Biochemist: The target is a DUF488 domain-containing protein from Thermodesulfobacteriota.

Target sequence: MSIENSFFSSKAPKERKVCIAKWHRNWSGPRAERFAPSDPNAVDWKAAYRKELESRFPTPSSLRLYLQEIEKRTPDPILCCFELNPEECHRRVLAAFIKENINLDVPEWNGRRHDGQFSLLP

Starting nanobody, numbered sequentially along its chain: QVQLQESGGGLVQAGGSLRLSCAVSGITASTAIMYWYRQAPGKQRELVAIIATDGNTQYADSAKGRFTISRDNTKNTVYLQMDNLKPEDTAVYYCNAFIDDVDYWGQGTQVTVSS

Backbone model:
Amino acid sequence: MSIENSFFSSKAPKERKVCIAKWHRNWSGPRAERFAPSDPNAVDWKAAYRKELESRFPTPSSLRLYLQEIEKRTPDPILCCFELNPEECHRRVLAAFIKENINLDVPEWNGRRHDGQFSLLP
Amino acid sequence: QVQLQESGGGLVQAGGSLRLSCAVSGITASTAIMYWYRQAPGKQRELVAIIATDGNTQYADSAKGRFTISRDNTKNTVYLQMDNLKPEDTAVYYCNAFIDDVDYWGQGTQVTVSS
């Protein structure tokens, strides 16, 4: 099982992209709504989002089960939000949460395509 | 056959402005995600700006507030307006189209910003 992060306008394969943002109204692909922040305007949004994840996923098993449901619909999912810079996006907070709770690395997509070739990253 | 042709590069003093153009043929530019990249000598190529198929734009931190990407669908052309240019903006600028998991690249246009 491979799970990665990116942003919507990256060159990551379209069929692997899974939306983790509430505000992408035009997104017609898969969504992982329980990973989307409910209050993007929070003053301390990183800490607020971290607490939200802890509330939604109180045990490692609850997180693992949800990731399995995502993977079932979208093999090798790439979890996407809007921001080009991952430090400006909740996806980095999510990656840290997953690593800490189930010891699964969720890196930024590195340009590797399914055919073994690399695309240039944004 | 898809072709991207950049133009508008040149020599400019720091604080000046340039507008780069990317003339697109063989596809409709609005059906692709369009990018500007740049590469300075001895450095890795870096992303500068993105315009998505729906017109949404994004910028690298180095470009925010100074550069503007746009698309003119009647001319099938993508632009990069570069304002308040700095010597560190000196690079070859490349237009790139990404559609159906395929990259198309232009040949690049040189931008040189003198101090």

Structural biologist: All structures here are predicted, and every binding outcome is computed from them rather than measured.

Biochemist: What does A52Y do, in the nanobody's CDR2?

Structural biologist: It is expected to hurt badly. Ala52 only grazes the target's Ser9, and with tyrosine there the nanobody can't be placed reliably. The ring may need more room than this spot offers. The starting design stays the baseline.

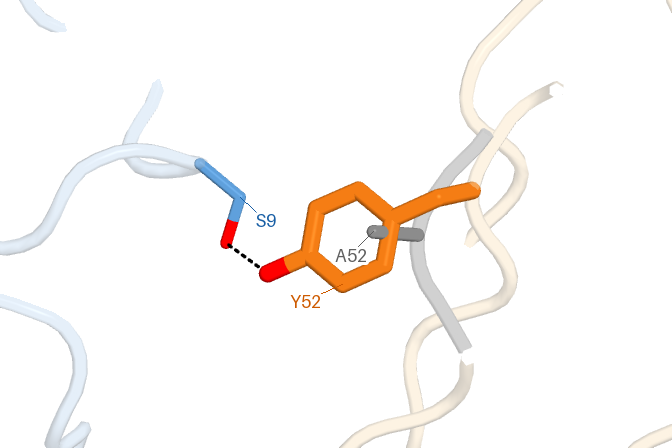
A52Y near the target's Ser9, with the old side chain gray, the new one orange and target residues blue. Each close-up shows one of several predicted models, with close polar atoms joined by dashes; the text goes by what most predictions agree on, which may be fewer bonds.

Biochemist: How about I50L+D101Q, in CDR2 and CDR3?

Structural biologist: The pair is predicted to destabilize the complex severely. Ile50 rests against the target's Phe7 and Ser9, while Asp101 hydrogen-bonds through its backbone to the target's Arg113. The variant's orientation is uncertain, and either mutation could be responsible.

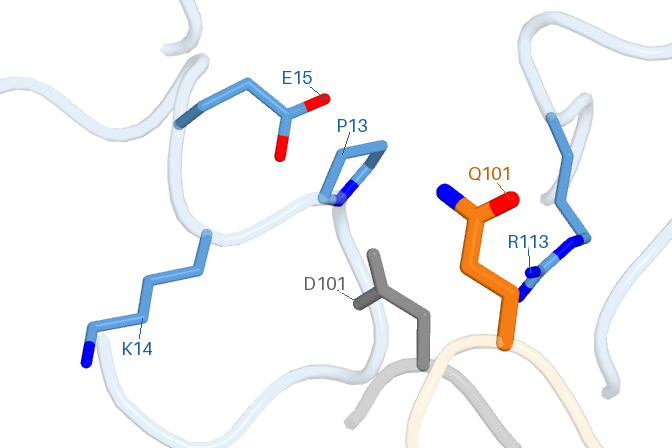
D101Q laid onto the earlier pose, beside the target's Pro13, Lys14, Glu15 and Arg113.

Biochemist: And D101H by itself?

Structural biologist: Affinity is expected to fall sharply, and no dependable binding mode emerges. Asp101 sits near the target's Glu15, so removing its negative charge might seem useful. The result suggests that aspartate offers something outweighing that repulsion.

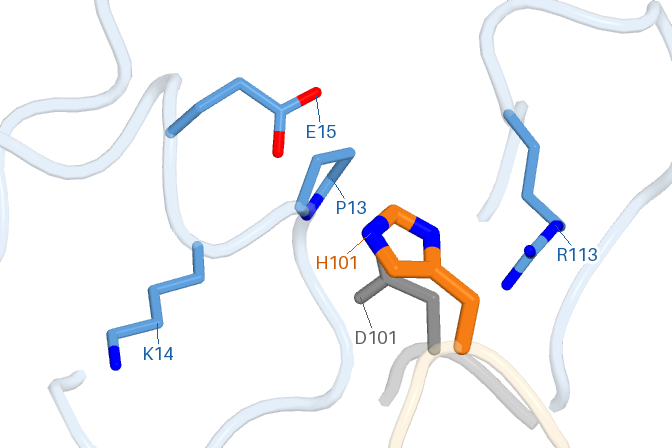
D101H laid onto the earlier pose, with the target's Pro13, Lys14, Glu15 and Arg113.

Biochemist: What happens with A29F+D103E, in CDR1 and CDR3?

Structural biologist: This step is expected to help, and it becomes the baseline. Glu103 keeps aspartate's packing and salt bridge with the target's Lys11 and adds a hydrogen bond to its Ser119, plausibly because it reaches one carbon farther. The nanobody's Tyr37 also gains contact with the target's Leu120, though Ile50 loses Ser9. Position 29 makes no consistent contact either way, but the two mutations' contributions can't be separated.

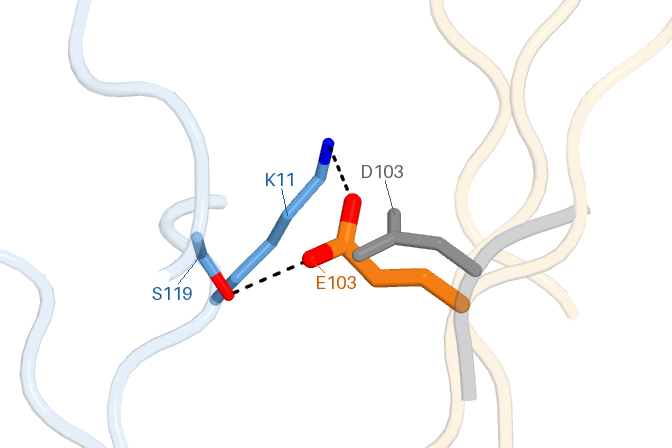
D103E with the target's Lys11 and Ser119.

Biochemist: What about Q58N, a shorter amide in CDR2?

Structural biologist: It is predicted to stabilize the complex, so it carries forward. Gln58 lies against the target's Leu84 and hydrogen-bonds to that residue's backbone. Asn58 still touches Leu84, but bonds to the backbone of Phe82 and also meets Phe7. The shorter side chain seems to fit more snugly among these hydrophobic target residues while keeping a partner for its amide.

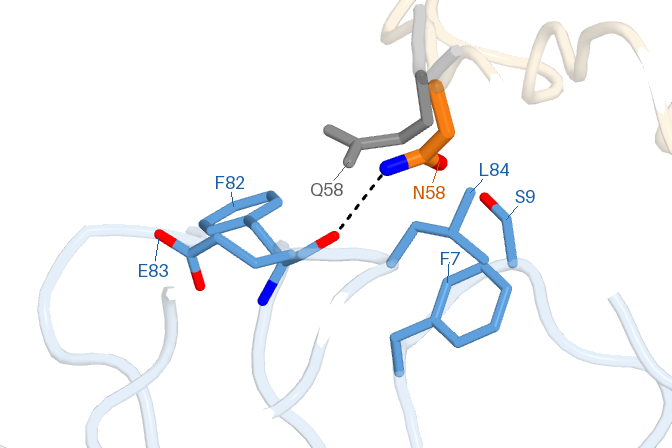
Q58N among the target's Phe7, Phe82, Glu83 and Leu84.

Biochemist: Take T53E+F98N+I99R, one in CDR2 and two in CDR3.

Structural biologist: Together they are expected to enhance affinity, and all three enter the baseline. Asn98 lies against the target's Lys11 as phenylalanine did, and adds a hydrogen bond to its Arg113. Nearby, the nanobody's Asp100 gains a salt bridge with the target's Lys14, and Asp101 settles against Pro13 and Lys14. Positions 53 and 99 have no lasting target contact before or after, though they could influence loop shape, so the credit belongs to the set.

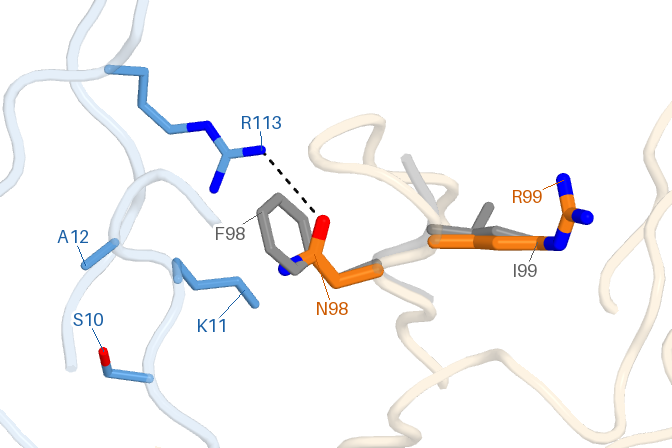
F98N and I99R near the target's Ser10, Lys11, Ala12 and Arg113.

Biochemist: How does N96Q fare, at the base of CDR3?

Structural biologist: A large loss of affinity is expected. Asn96 hydrogen-bonds to the target's Lys11, and with glutamine the arrangement of the complex becomes doubtful. The amide is the same, so length is the likely problem: several nanobody side chains converge on this lysine, perhaps leaving no spare room.

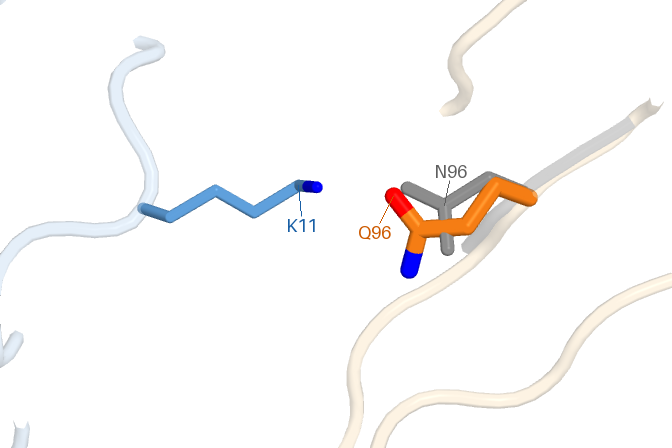
N96Q laid onto the earlier pose, next to the target's Lys11.

Biochemist: And I33V+D100Q+D101K, across CDR1 and CDR3?

Structural biologist: They are expected to hurt greatly, and the nanobody finds no convincing position. Ile33 touches the target's Ser9, and Asp100 pairs with its Lys14. Asp101 now nestles against the target's Pro13, Lys14 and His114, hydrogen-bonding to His114 and the Lys14 backbone. Trading two acids for an amide and a base probably suits this basic patch poorly, although valine may contribute too.

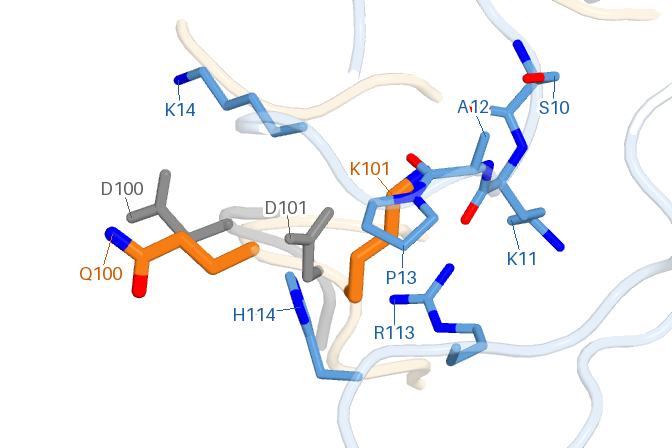
D100Q and D101K laid onto the earlier pose, near the target's Pro13, Lys14, Arg113 and His114.

Biochemist: What does N98W do in CDR3?

Structural biologist: It is expected to reduce affinity. Tryptophan still touches the target's Lys11 but lacks asparagine's hydrogen bond to Arg113. The nanobody's Asp100 also loses its salt bridge, Asp101 leaves Pro13, and Tyr37 loses a hydrogen bond to the target's Leu120 backbone. Some gains that arrived with Asn98 are undone, suggesting that a small polar residue lets the loop sit better than an aromatic one. Asn98 stays.

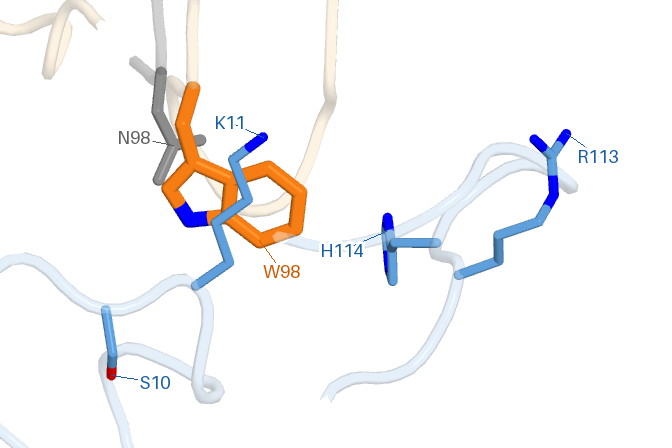
N98W with the target's Ser10, Lys11, Arg113 and His114.

Biochemist: How about Y35D, in CDR1?

Structural biologist: The complex is predicted to be strongly destabilized, with no well-defined geometry. Tyr35 hydrogen-bonds to the backbone of the target's Ser9 and leans against Lys11. An acid near a lysine sounds attractive, but aspartate probably has neither the reach nor the surface for these two jobs.

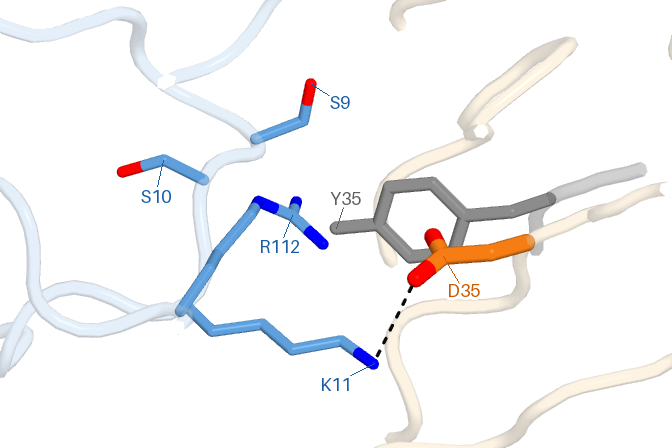
Y35D near the target's Ser9, Ser10 and Lys11.

Biochemist: What comes of I33H+I50S, in CDR1 and CDR2?

Structural biologist: That combination is expected to hurt substantially. The two isoleucines cover the target's Ser9 and Phe7, respectively. Polar replacements may strip away useful nonpolar surface, but the modelled complex is too uncertain to show which matters more.

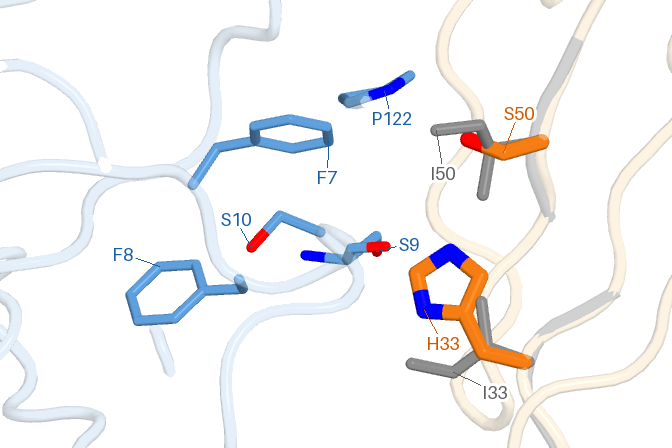
I33H and I50S laid onto the earlier pose, by the target's Phe7, Phe8 and Ser9.

Biochemist: And D101P in CDR3?

Structural biologist: It is expected to reduce affinity greatly. Proline keeps the backbone hydrogen bond to the target's Arg113 but loses all of aspartate's contacts with Pro13, Lys14 and His114. The nanobody shifts, pulling Tyr37 off the target's Leu120 and Asn58 off Phe7. The backbone bond alone appears insufficient, and proline's rigid ring may also distort the loop.

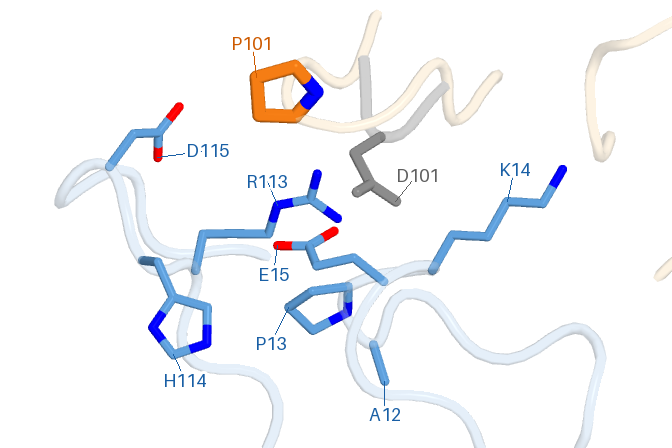
D101P beside the target's Pro13, Lys14, Arg113 and His114.

Biochemist: What about I33Y+I50A+N98Y, one in each CDR?

Structural biologist: Severe destabilization is predicted, without a trustworthy placement. This replaces the nanobody's side chains at the target's Ser9, Phe7 and Arg113 all at once. Tyrosine at 98 may share tryptophan's difficulty, and alanine offers Phe7 little surface, but no single cause can be identified.

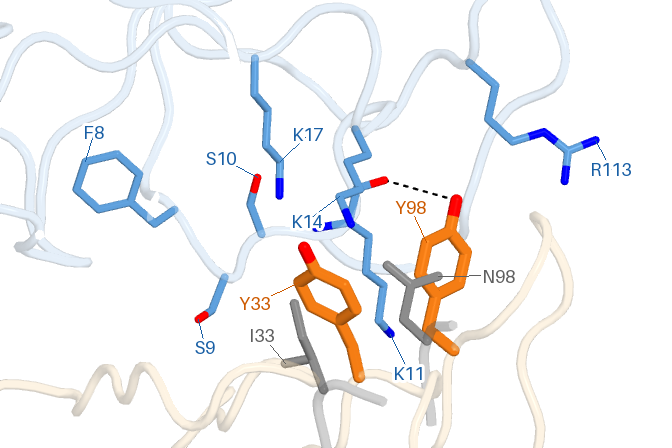
I33Y and N98Y near the target's Ser9, Lys11 and Arg113.

Biochemist: How does N56M+E103S turn out, in CDR2 and CDR3?

Structural biologist: It is expected to hurt heavily, leaving the binding mode unresolved. Asn56 rests on the target's Phe82, while Glu103 engages its Lys11 and Ser119. Serine cannot form the salt bridge that both aspartate and glutamate make, which is a plausible cause, though methionine's effect is unknown.

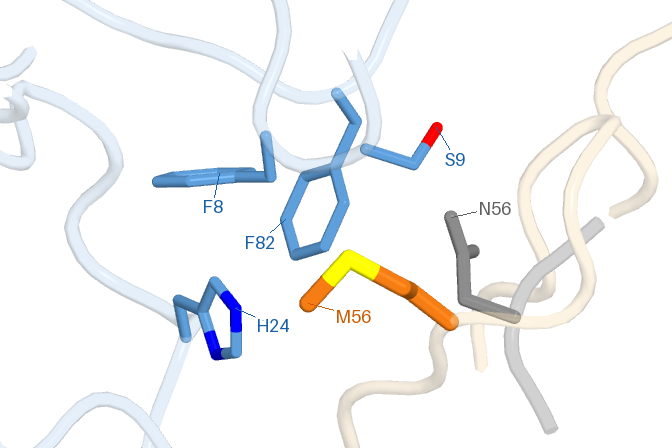
N56M with the target's Phe8, Ser9, His24 and Phe82.

Biochemist: What happens with D101W?

Structural biologist: Expected affinity drops steeply, and the nanobody has no reliable position. Tryptophan puts a bulky ring where aspartate hydrogen-bonds to the target's His114 and Lys14 backbone. Alongside histidine and proline, this suggests that the site wants a compact carboxylate.

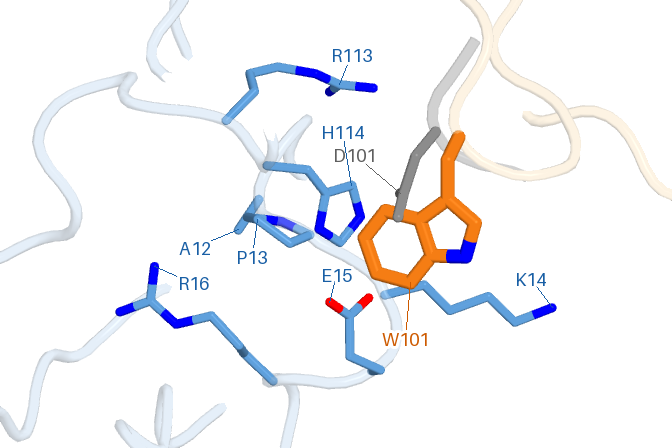
D101W laid onto the earlier pose, among the target's Pro13, Lys14, Arg113 and His114.

Biochemist: And Y35E in CDR1?

Structural biologist: This mutation is predicted to destabilize the complex drastically, again without a credible structure. Glutamate reaches farther than aspartate, yet it has no ring to lay against the target's Lys11 and normally cannot donate a hydrogen bond to the Ser9 backbone. Extra length apparently isn't enough.

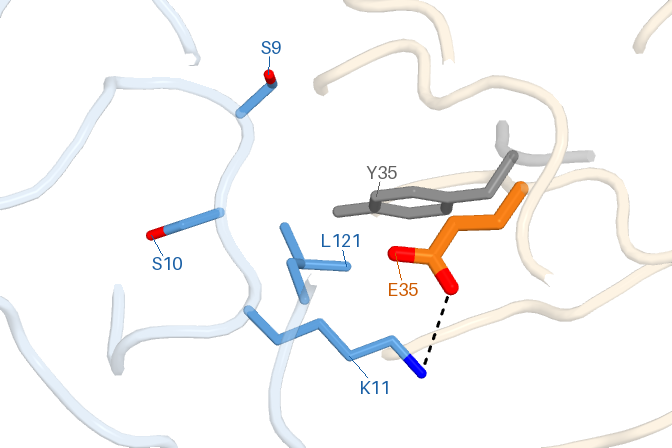
Y35E near the target's Ser9, Ser10 and Lys11.

Biochemist: What do we get from N58Q+D100E, lengthening a side chain in both CDR2 and CDR3?

Structural biologist: The step is expected to hurt, so the baseline holds. Glu100 keeps the salt bridge to the target's Lys14. Gln58 touches Glu83 and Leu84 and bonds to the Leu84 backbone, giving up Phe7 and the Phe82 backbone. The nanobody's Asn56 loses Phe82 as well. Since Q58N alone is predicted to help, reversing it is the likelier cause.

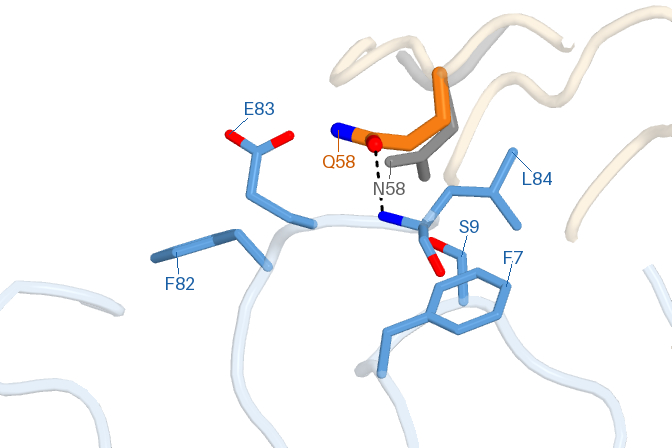
N58Q among the target's Phe7, Phe82, Glu83 and Leu84.

Biochemist: How about Y35K+D54E, in CDR1 and CDR2?

Structural biologist: A major reduction in affinity is expected, and the orientation is unclear. Asp54 only brushes the target's His24 and Asn26, whereas Lys35 removes tyrosine's ring and brings positive charge near the target's Lys11. Both acids at 35 also fare poorly, so losing tyrosine is the common thread, though D54E isn't tested alone.

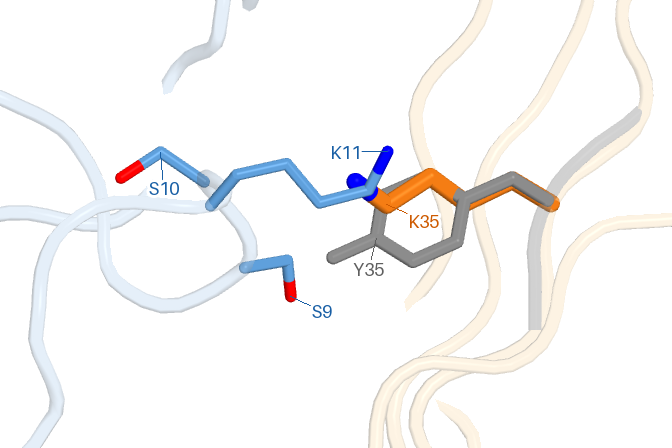
Y35K laid onto the earlier pose, beside the target's Ser9, Ser10 and Lys11.

Biochemist: Which design comes out best overall?

Structural biologist: The one carrying A29F+T53E+Q58N+F98N+I99R+D103E. It is expected to enhance affinity greatly over the start, and its interface is predicted with confidence.

Its sequence is: QVQLQESGGGLVQAGGSLRLSCAVSGITFSTAIMYWYRQAPGKQRELVAIIAEDGNTNYADSAKGRFTISRDNTKNTVYLQMDNLKPEDTAVYYCNANRDDVEYWGQGTQVTVSS

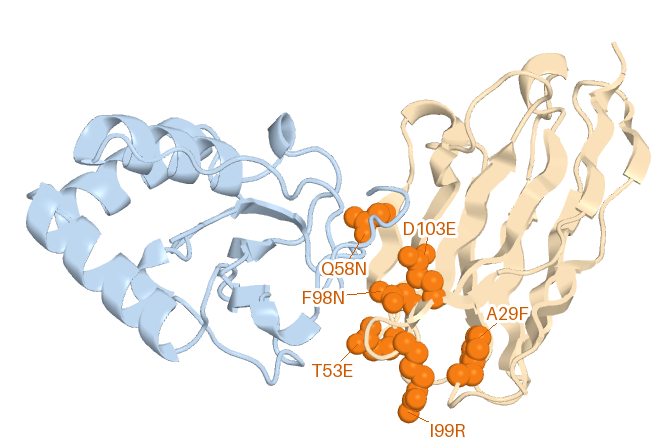
The whole final complex, with the target pale blue, the nanobody pale orange and side chains that differ from the start as orange spheres.

Biochemist: So what does this target want from a binder?

Structural biologist: The predictions favor surrounding the target's Lys11 with a tyrosine ring at nanobody position 35, hydrogen bonds from Tyr37 and Asn96, and an acid at 103, where glutamate also reaches Ser119. Along CDR3, they favor small, polar Asn98 for the target's Arg113, an acid at 100 for Lys14, and specifically aspartate at 101 for the Lys14 backbone and His114.

In CDR2, short Asn58 suits the target's Phe7, Phe82 and Leu84. Ile33 and Ile50 seem worth keeping against Ser9 and Phe7, although they are only ever changed alongside other positions. The framework adds contacts that no step tests directly: Tyr37, Arg45 and Trp105 meet the target's Leu120, Leu47 meets Leu84 and Pro122, and Lys64 pairs with Glu88.

The predictions argue against large rings at 52 and 98, longer amides at 58 and 96, charged replacements for Tyr35, and giving up Asp101.